Biochemist: The target is 60S ribosomal protein L25: MDAYKVIVSPIASETAMKKVEDGNILVFQVDIKANKNQIKSAVKELYEVDVQYVHTLVRPNGTKKAYIRLTADHDALDVANRIGYI

The starting antibody Fv, numbered sequentially along each chain, is: VH: QVQLQQSGPRLVRPSQTLSLTCAISGDSVSSSFNGWSWIRQSPSRGLEWLGRTTYHKKWRNDYAVSVKSRITVNPDTSRNQFTLQLNSVTPEDTALYYCARRVPYSSYGSGNVLGYWGQGTLVTVSS VL: QSALTQPASVSGSPGQSITISCTGTSSDVGRVFNINWYQQHPDKAPKVLLYEDSKRPSGVSSRFSGSKSGNTASLTISGLQAEDQADYHCSSVPIPGQYVFGGGTKLTVL

Modelled complex:
């Protein structure tokens, strides 16, 4: 699956920003059909970072949200700045 | 209030280096995630973002692909300013040059919005 | 290619509504996530008008609204006024670390 098809958009809520700042976690809306491995691969390809884990949930509006924790050698705030998330 | 004041020569000869300075007041060039950019504007290309220097734990630079081989953006913490150097200029580099700073995400949300701009410097590249 | 495409010019009469489009290409290197809009009067630097497709900064009139569908963003100006005559630019970050501006749209108020 195309990495740009997997990663739909960043989620820029106050809660998401706390996870970026405190948890080294990026928060995206992802394709509803994307699994955790596809999300991990897409983030590595698009943003050139290593991923520690991915957690997903389906929001009430039917969209999939992904929490993507980066390995300690990568800074989620730096990535968020470069992609226009912040 | 944040203000950006530009300075630098208005005429540069082909093959030379274009150098511009953006002095900052009301803020620090080393504040995290301020994102200090140079943008130029010409009738043929419109607005064109050239590059940025950003501090967060360390300095990182991002440069537009079109100028990446010729551009350097440097912060100067002692003078609270940042500079543009564009090497090997041609008449195609003639433009109105702006410096700009990103707005804080808490004021406008995400998106890397350029909220503070210098006054502009028209640079002509000509013999 | 990879540019955000805007119409070169748009015109309208006072009181009318007009719409300016900004279209990215999905065939290039990526999707257009968030579109920002700038207003630029003659001999002035651009000023932020909208961000995140549709959000207005404090002090920007509610006559300015934005939307996005697919890879096309729209800026709508309702109740057109003479002072709205300006250039309008869209921008985005389609690739990490790369800002992109649209070509700009000159709005003429007739």
């Amino acid at each position: 699956m195309d990495a740009y098809k997997v990663i739909v958009s960043p989620i820029a809520s106050e809660t998401a920003m706390k996870k970026v700042e405190d948890g080294n976690i990026l928060v995206f809306q992802v394709d509803i059909k994307a699994n955790k491995n596809q999300i991990k691969s897409a983030v590595k390809e698009l943003y050139e970072v290593d991923v520690q884990y991915v957690h997903t949930l389906v929001r009430p509006n039917g969209t999939k949200k992904a929490y993507i924790r980066l390995t300690a050698d990568h800074d989620a705030l730096d990535v968020a700045n470069r992609i226009g998330y912040i | 209030q944040v203000q950006l004041q530009q300075s630098g020569p208005r005429l540069v000869r082909p093959s030379q280096t274009l150098s511009l300075t953006c002095a900052i007041s009301g803020d620090s060039v080393s504040s995290s995630f301020n994102g200090w950019s140079w943008i130029r504007q010409s009738p043929s290309r419109g607005l064109e973002w050239l590059g940025r220097t950003t501090y967060h734990k360390k300095w990182r630079n991002d440069y537009a692909v079109s100028v990446k081989s010729r551009i350097t953006v440097n912060p100067d913490t002692s003078r609270n300013q940042f500079t543009l150097q564009l090497n090997s200029v041609t008449p195609e580099d003639t433009a109105l040059y702006y410096c700009a700073r990103r707005v804080p995400y808490s004021s406008y949300g995400s998106g890397n919005v350029l909220g503070y701009w210098g006054q502009g410097t028209l640079v002509t590249v000509s013999s | 290619q990879s540019a955000l495409t805007q119409p070169a010019s748009v015109s309208g009469s006072p009181g009318q509504s007009i719409t300016i489009s900004c279209t990215g290409t999905s065939s290039d290197v990526g999707r257009v996530f968030n579109i920002n809009w700038y207003q630029q009067h003659p001999d002035k630097a651009p000023k932020v008008l909208l961000y995140e497709d549709s959000k207005r900064p404090s002090g920007v009139s509610s006559r300015f609204s934005g939307s996005k569908s697919g890879n096309t963003a729209s800026l709508t100006i309702s109740g057109l006024q003479a002072e709205d005559q300006a250039d309008y630019h869209c921008s985005s970050v389609p690739i990490p670390g790369q800002y992109v501006f649209g070509g700009g749209t000159k709005l003429t108020v007739l």

Structural biologist: All structures and outcomes here are computed predictions, untested by experiment.

Biochemist: The first variant makes the light-chain mutations L:F33->E and L:G97->Y. L:F33 rests against target V8, S9 and P10, and L:G97 shares a backbone hydrogen bond with target R82. What is the expected binding outcome?

Structural biologist: Likely impaired relative to the start, which remains the running best. No reliable pose emerges. Glutamate may suit that largely nonpolar patch poorly.

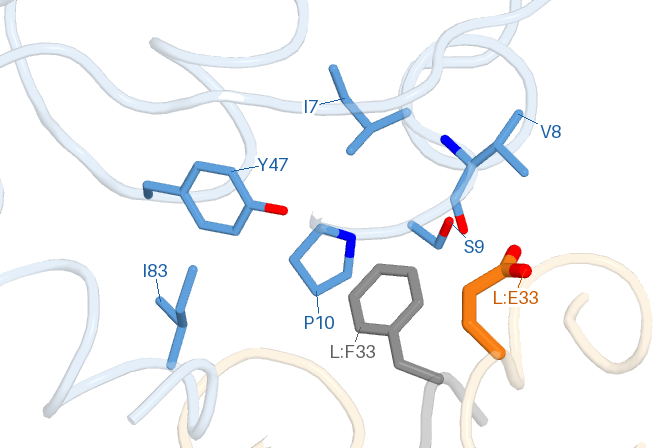
L:F33->E near V8, S9 and P10, with the old side chain gray, the new orange and target residues blue. Only one of the repeated predictions is pictured each time, with dashes for its possible hydrogen bonds; the discussion ignores those that don't recur across predictions.

Biochemist: Heavy-chain H:Y105 contacts target M17 and I86 and hydrogen-bonds to E21. Does H:Y105->M with L:G97->N help or hurt?

Structural biologist: It is predicted to hurt, leaving the pose uncertain. Both L:G97 replacements accompany losses, so that loop may need glycine's flexibility.

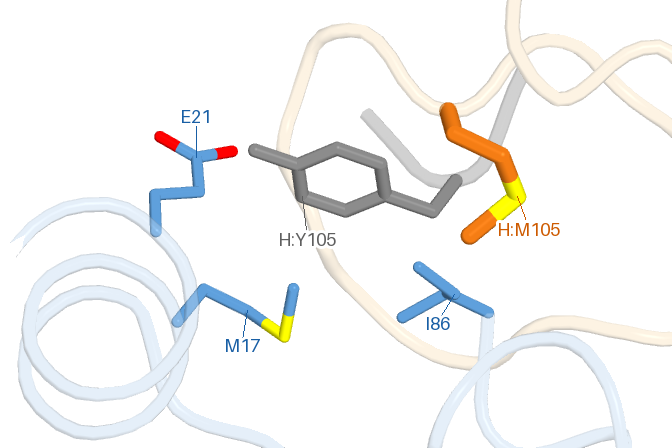
H:Y105->M near target M17, E21 and I86.

Biochemist: H:F33 lies against target L77 and N81, while L:G30 has no steady contact. Do H:F33->W and L:G30->A make a stronger or weaker binder?

Structural biologist: A weaker one in the prediction, with no dependable placement. Tryptophan may be too large, or alanine may strain its loop.

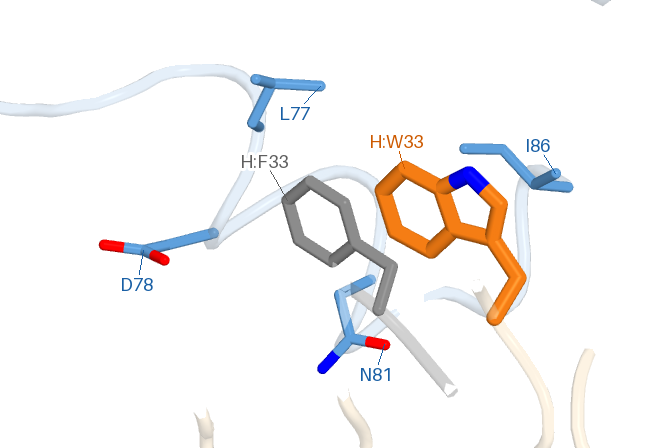
H:F33->W near target L77 and N81.

Biochemist: H:H56 hydrogen-bonds to target D75, and L:I95 grazes target R82. Would H:H56->W with L:I95->Y disrupt binding?

Structural biologist: Yes, predicted binding is badly disrupted. The new contacts are unclear, but two bulkier rings may be hard to accommodate.

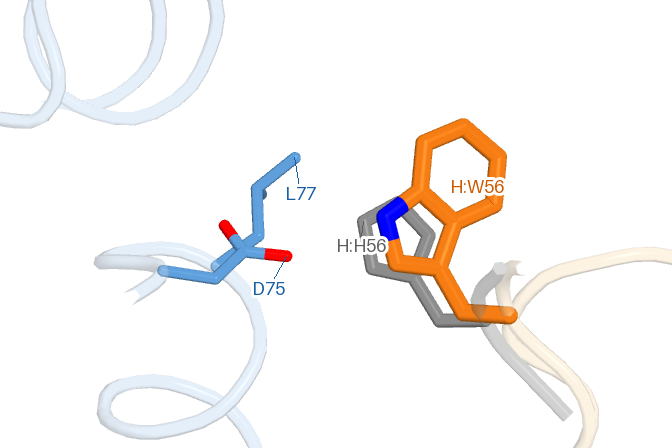
H:H56->W, overlaid on the earlier pose, near target D75 and L77.

Biochemist: H:T54 brushes target N81, and H:G111 skims the target's tail, G84 to I86. Is H:T54->D with H:G111->K deleterious?

Structural biologist: Yes, strongly so as modelled, with no settled pose. Both add charge and may crowd places better suited to small, neutral residues.

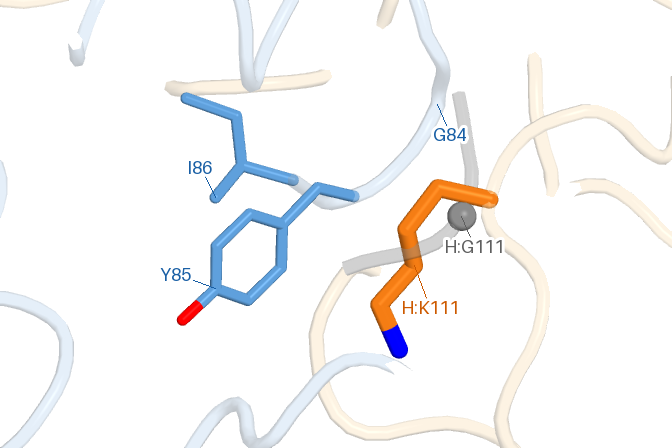
H:G111->K near target G84, Y85 and I86.

Biochemist: L:P96 sits against target Y47 and I83. Would L:P96->E with H:T54->R be expected to raise or lower binding?

Structural biologist: Lower it sharply, most likely, and the pose is unresolved. Either charge at H:T54 accompanies a large loss, hinting that neutrality matters, though neither is tried alone.

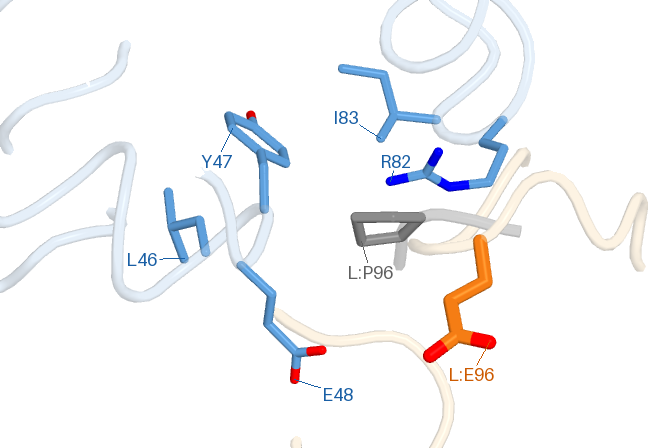
L:P96->E near target Y47 and I83.

Biochemist: H:G111->V and L:F33->M revisit the contacts with the target's tail and V8 to P10 strand. What is expected?

Structural biologist: Likely impaired binding, without a trustworthy pose. Methionine is nonpolar but lacks a flat ring, and branched valine may restrict the heavy-chain loop.

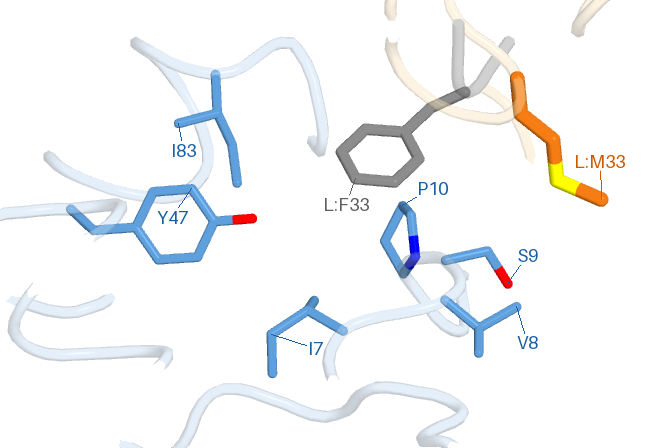
L:F33->M near target V8, S9 and P10.

Biochemist: H:R102 lightly touches target N81 and I86. Does H:R102->D with L:F33->V help or hurt?

Structural biologist: It hurts greatly in the prediction, and the contacts cannot be assigned. Every L:F33 replacement accompanies a loss, suggesting the ring matters, although the charge reversal could contribute here.

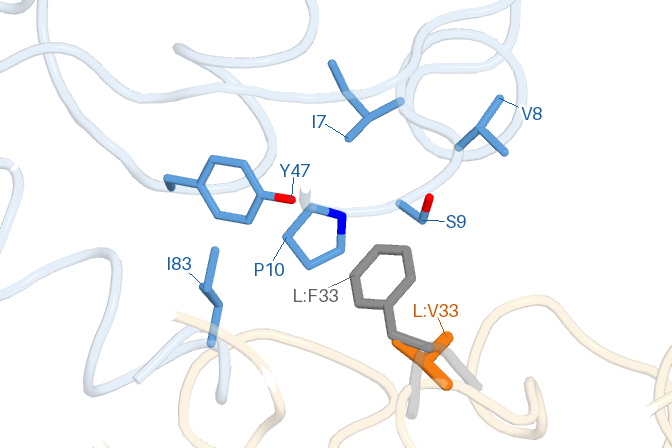
L:F33->V, overlaid on the earlier pose, near target V8, S9 and P10.

Biochemist: H:N112 meets target G84, and L:P94 grazes target Y4. Is the binder stronger or weaker with H:N112->I and L:P94->L?

Structural biologist: Neither; predicted binding is equivalent. Isoleucine still meets G84, so a polar side chain seems unnecessary there. Leucine makes no lasting contact.

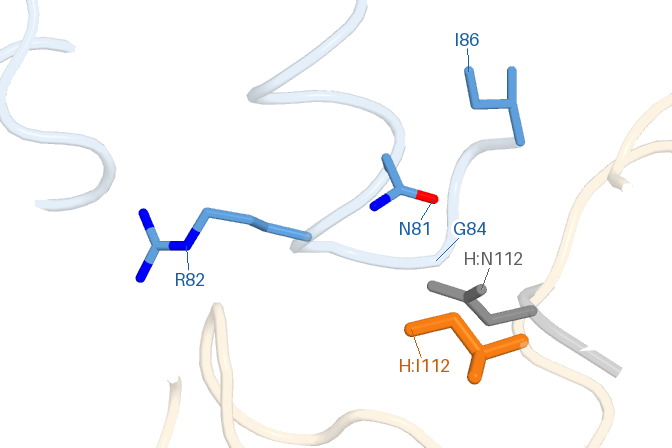
H:N112->I near target G84.

Biochemist: L:R31 brushes target Y4. Would L:R31->F, with H:G111->L beside the tail, disrupt binding?

Structural biologist: Yes, modelled binding is disrupted and the pose is doubtful. Lysine, valine and leucine at H:G111 all accompany losses, so space there may be tight.

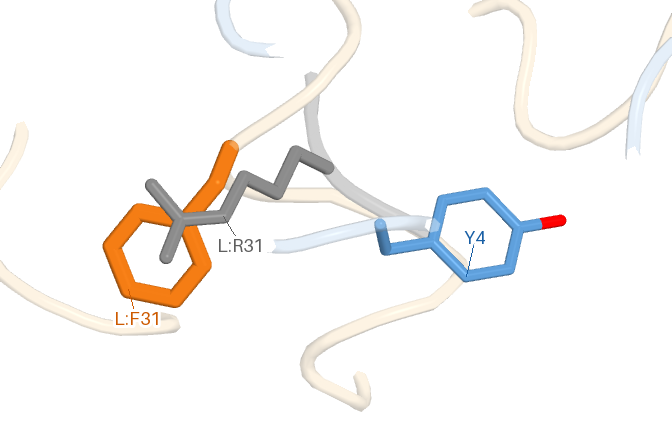
L:R31->F near target Y4.

Biochemist: H:Y105->R replaces the tyrosine touching target M17, E21 and I86, and L:P94->I the proline near target Y4. Is that deleterious?

Structural biologist: No, it is predicted to be neutral. Arginine keeps M17 and I86, and it touches target A12 and hydrogen-bonds to its backbone, perhaps offsetting the lost E21 bond. Isoleucine finds no steady partner.

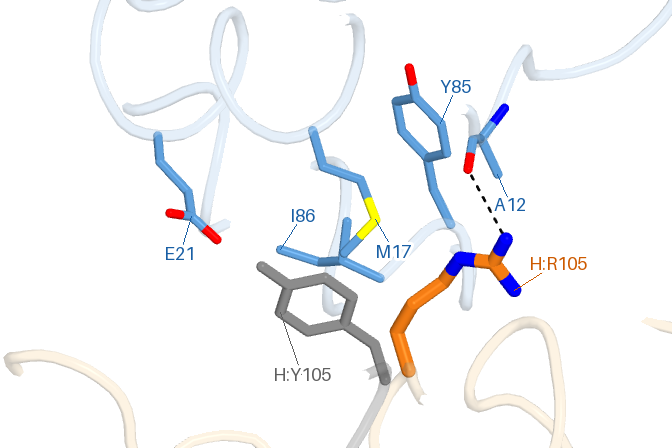
H:Y105->R near target A12, M17, E21 and I86.

Biochemist: H:S110 and L:I95 just reach target I86 and R82, respectively. Would H:S110->N with L:I95->M raise or lower binding?

Structural biologist: Neither; expected binding is about unchanged, so the start remains the running best. Asparagine gains a backbone bond with target Y85 while H:N112 loses target G84, possibly an even trade. Methionine only brushes target Y4 and R82.

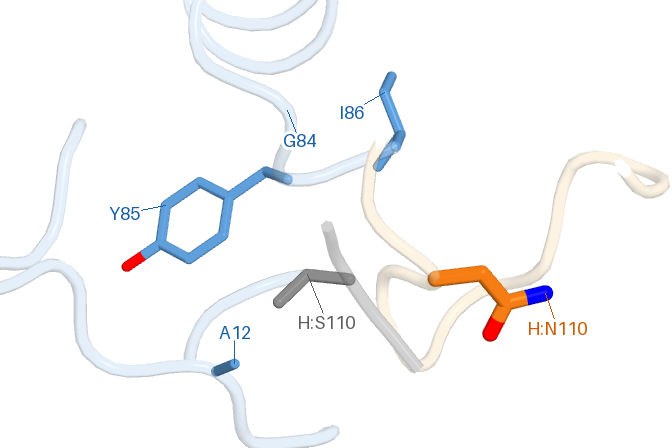
H:S110->N near target Y85 and I86.

Biochemist: H:F33->Y changes the ring on target L77 and N81, and L:P96->R the proline on target Y47 and I83. What is expected?

Structural biologist: Likely much improved, and this becomes the running best. The pose shifts. H:Y33 contacts target M17 and I86 and hydrogen-bonds to E21. L:R96 lies along target L46, hydrogen-bonding to Y4 and the backbones of E45 and L46. Both add hydrogen-bond donors where there were none, which may explain the gain, though their contributions cannot be separated.

Elsewhere, H:R52 bonds to the target's N81 backbone, and H:R60 gains target L77 and a salt bridge with D75. H:H56 and H:K57 lose their bonds to D75, and H:D62 its salt bridge with target R82.

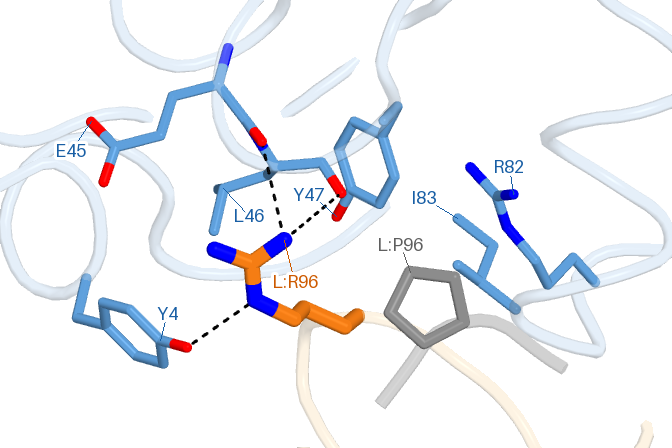
L:P96->R near target Y4, E45 and L46.

Biochemist: In that design, neither H:S107 nor L:Y99 steadily contacts the target. Do H:S107->R and L:Y99->I make it stronger or weaker?

Structural biologist: Weaker, as computed. The pose moves, giving salt bridges from H:R107 to target E21 and H:K57 to target D75. But H:Y33 loses target M17 and E21, and H:R60 approaches the like-charged target R82, which may outweigh those gains.

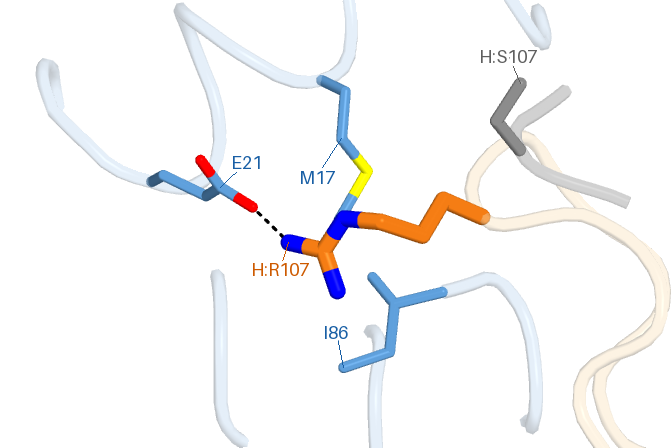
H:S107->R near target M17 and E21, with the old binder overlaid on the new pose.

Biochemist: H:R52 and H:R102 hydrogen-bond to the target backbone at N81 and I86, respectively. Would H:R52->Y with H:R102->Y disrupt binding?

Structural biologist: Yes, predicted binding suffers. H:Y52 keeps the bond and leans on N81, but H:Y102 hardly reaches I86. The target's chain end may prefer a positive partner.

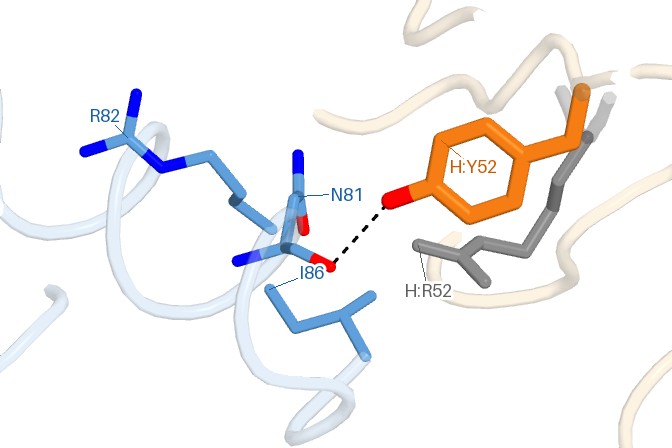
H:R52->Y near target N81.

Biochemist: L:Q98 shares a backbone bond with target R82. Is L:Q98->T deleterious when paired with H:S107->R at the noncontacting serine?

Structural biologist: No, it is predicted to be advantageous, and both join the running best. Threonine keeps the bond, and H:R107 now has no steady contact. H:D62 settles against R82 and H:R102 against target I86, so the benefit may be indirect. The earlier loss with H:S107->R probably depends on its partner, L:Y99->I.

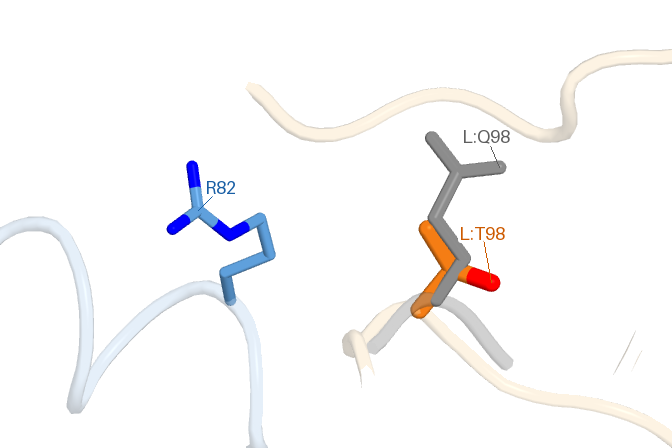
L:Q98->T near target R82.

Biochemist: Now H:Y105 only grazes target E14, while L:I95 nestles among target Y4, I7 and L46, its backbone bonding to Y47. Would H:Y105->H with L:I95->Y raise or lower binding?

Structural biologist: Lower it greatly, by prediction, with no convincing pose. Both variants containing L:I95->Y fare badly, whereas methionine is tolerated earlier, suggesting this position prefers an aliphatic side chain.

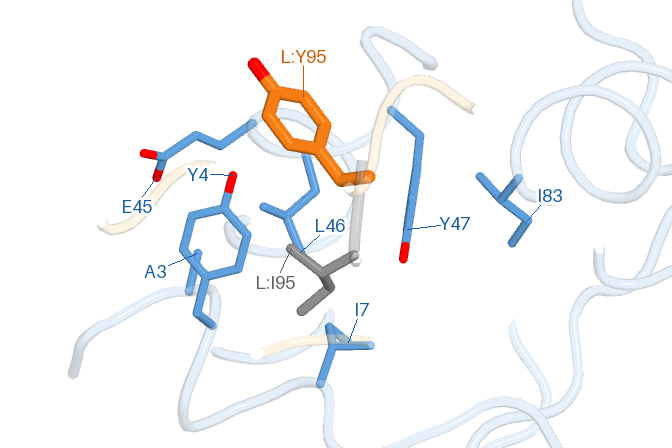
L:I95->Y near target Y4, I7, L46 and Y47.

Biochemist: H:R60 forms salt bridges with target D75 and D78 and touches L77 and N81. L:R31 bonds to the target backbone at Y4, I7 and V8. What is expected of H:R60->Y with L:R31->W?

Structural biologist: Likely severely impaired. Tyrosine hydrogen-bonds to D78 and touches N81 but cannot form salt bridges, and tryptophan merely brushes Y4. H:Y33, H:T54 and H:R102 also lose contacts. Rings probably cannot replace arginine's charge and multiple donors.

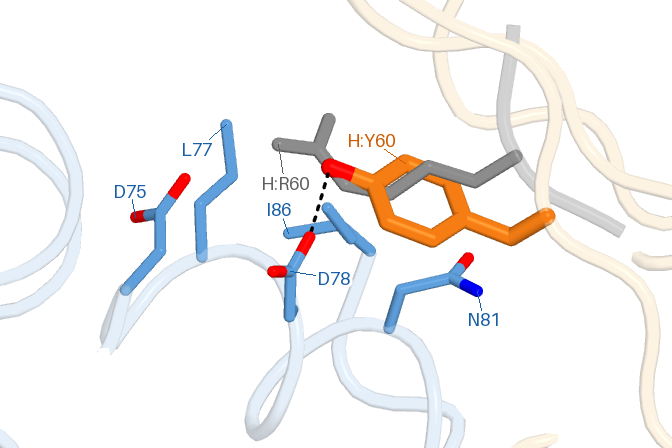
H:R60->Y near target D75, D78 and N81.

Biochemist: Which design is best overall?

Structural biologist: The one carrying H:F33->Y, H:S107->R, L:P96->R and L:Q98->T, predicted to bind far better than the start, with a confidently modelled interface: VH: QVQLQQSGPRLVRPSQTLSLTCAISGDSVSSSYNGWSWIRQSPSRGLEWLGRTTYHKKWRNDYAVSVKSRITVNPDTSRNQFTLQLNSVTPEDTALYYCARRVPYSRYGSGNVLGYWGQGTLVTVSS VL: QSALTQPASVSGSPGQSITISCTGTSSDVGRVFNINWYQQHPDKAPKVLLYEDSKRPSGVSSRFSGSKSGNTASLTISGLQAEDQADYHCSSVPIRGTYVFGGGTKLTVL

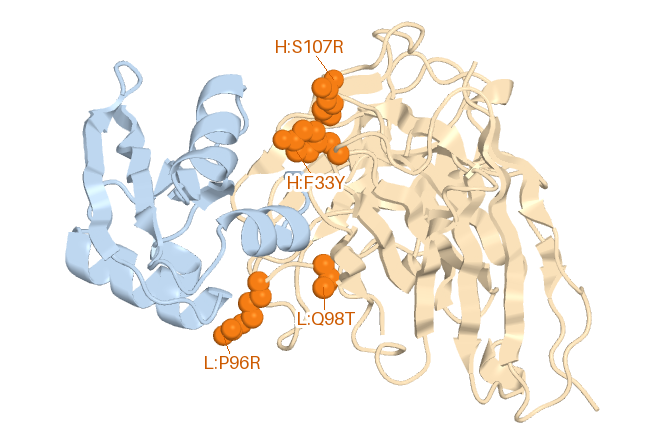
The final complex, with the target pale blue, the binder pale orange and side chains differing from the start as orange spheres.

Biochemist: What does this target want from a binder?

Structural biologist: The predictions favor arginines at H:R60 for the target's acidic D75 and D78, and at L:R31, L:R96, H:R52 and H:R102 for its accessible backbone. They favor a hydrogen-bonding ring at H:Y33 for target M17, E21 and I86, an aromatic L:F33 along the target's V8 to P10 strand, and an aliphatic L:I95 among target Y4, I7 and L46. Backbone bonds from H:G111 to target G84 and L:T98 to target R82 support these contacts.

They disfavor enlarging H:G111 or L:G97, charging H:T54, putting tyrosine at L:I95, and trading the contacting arginines for rings. Because the mutations come in pairs, each single-position preference remains an inference.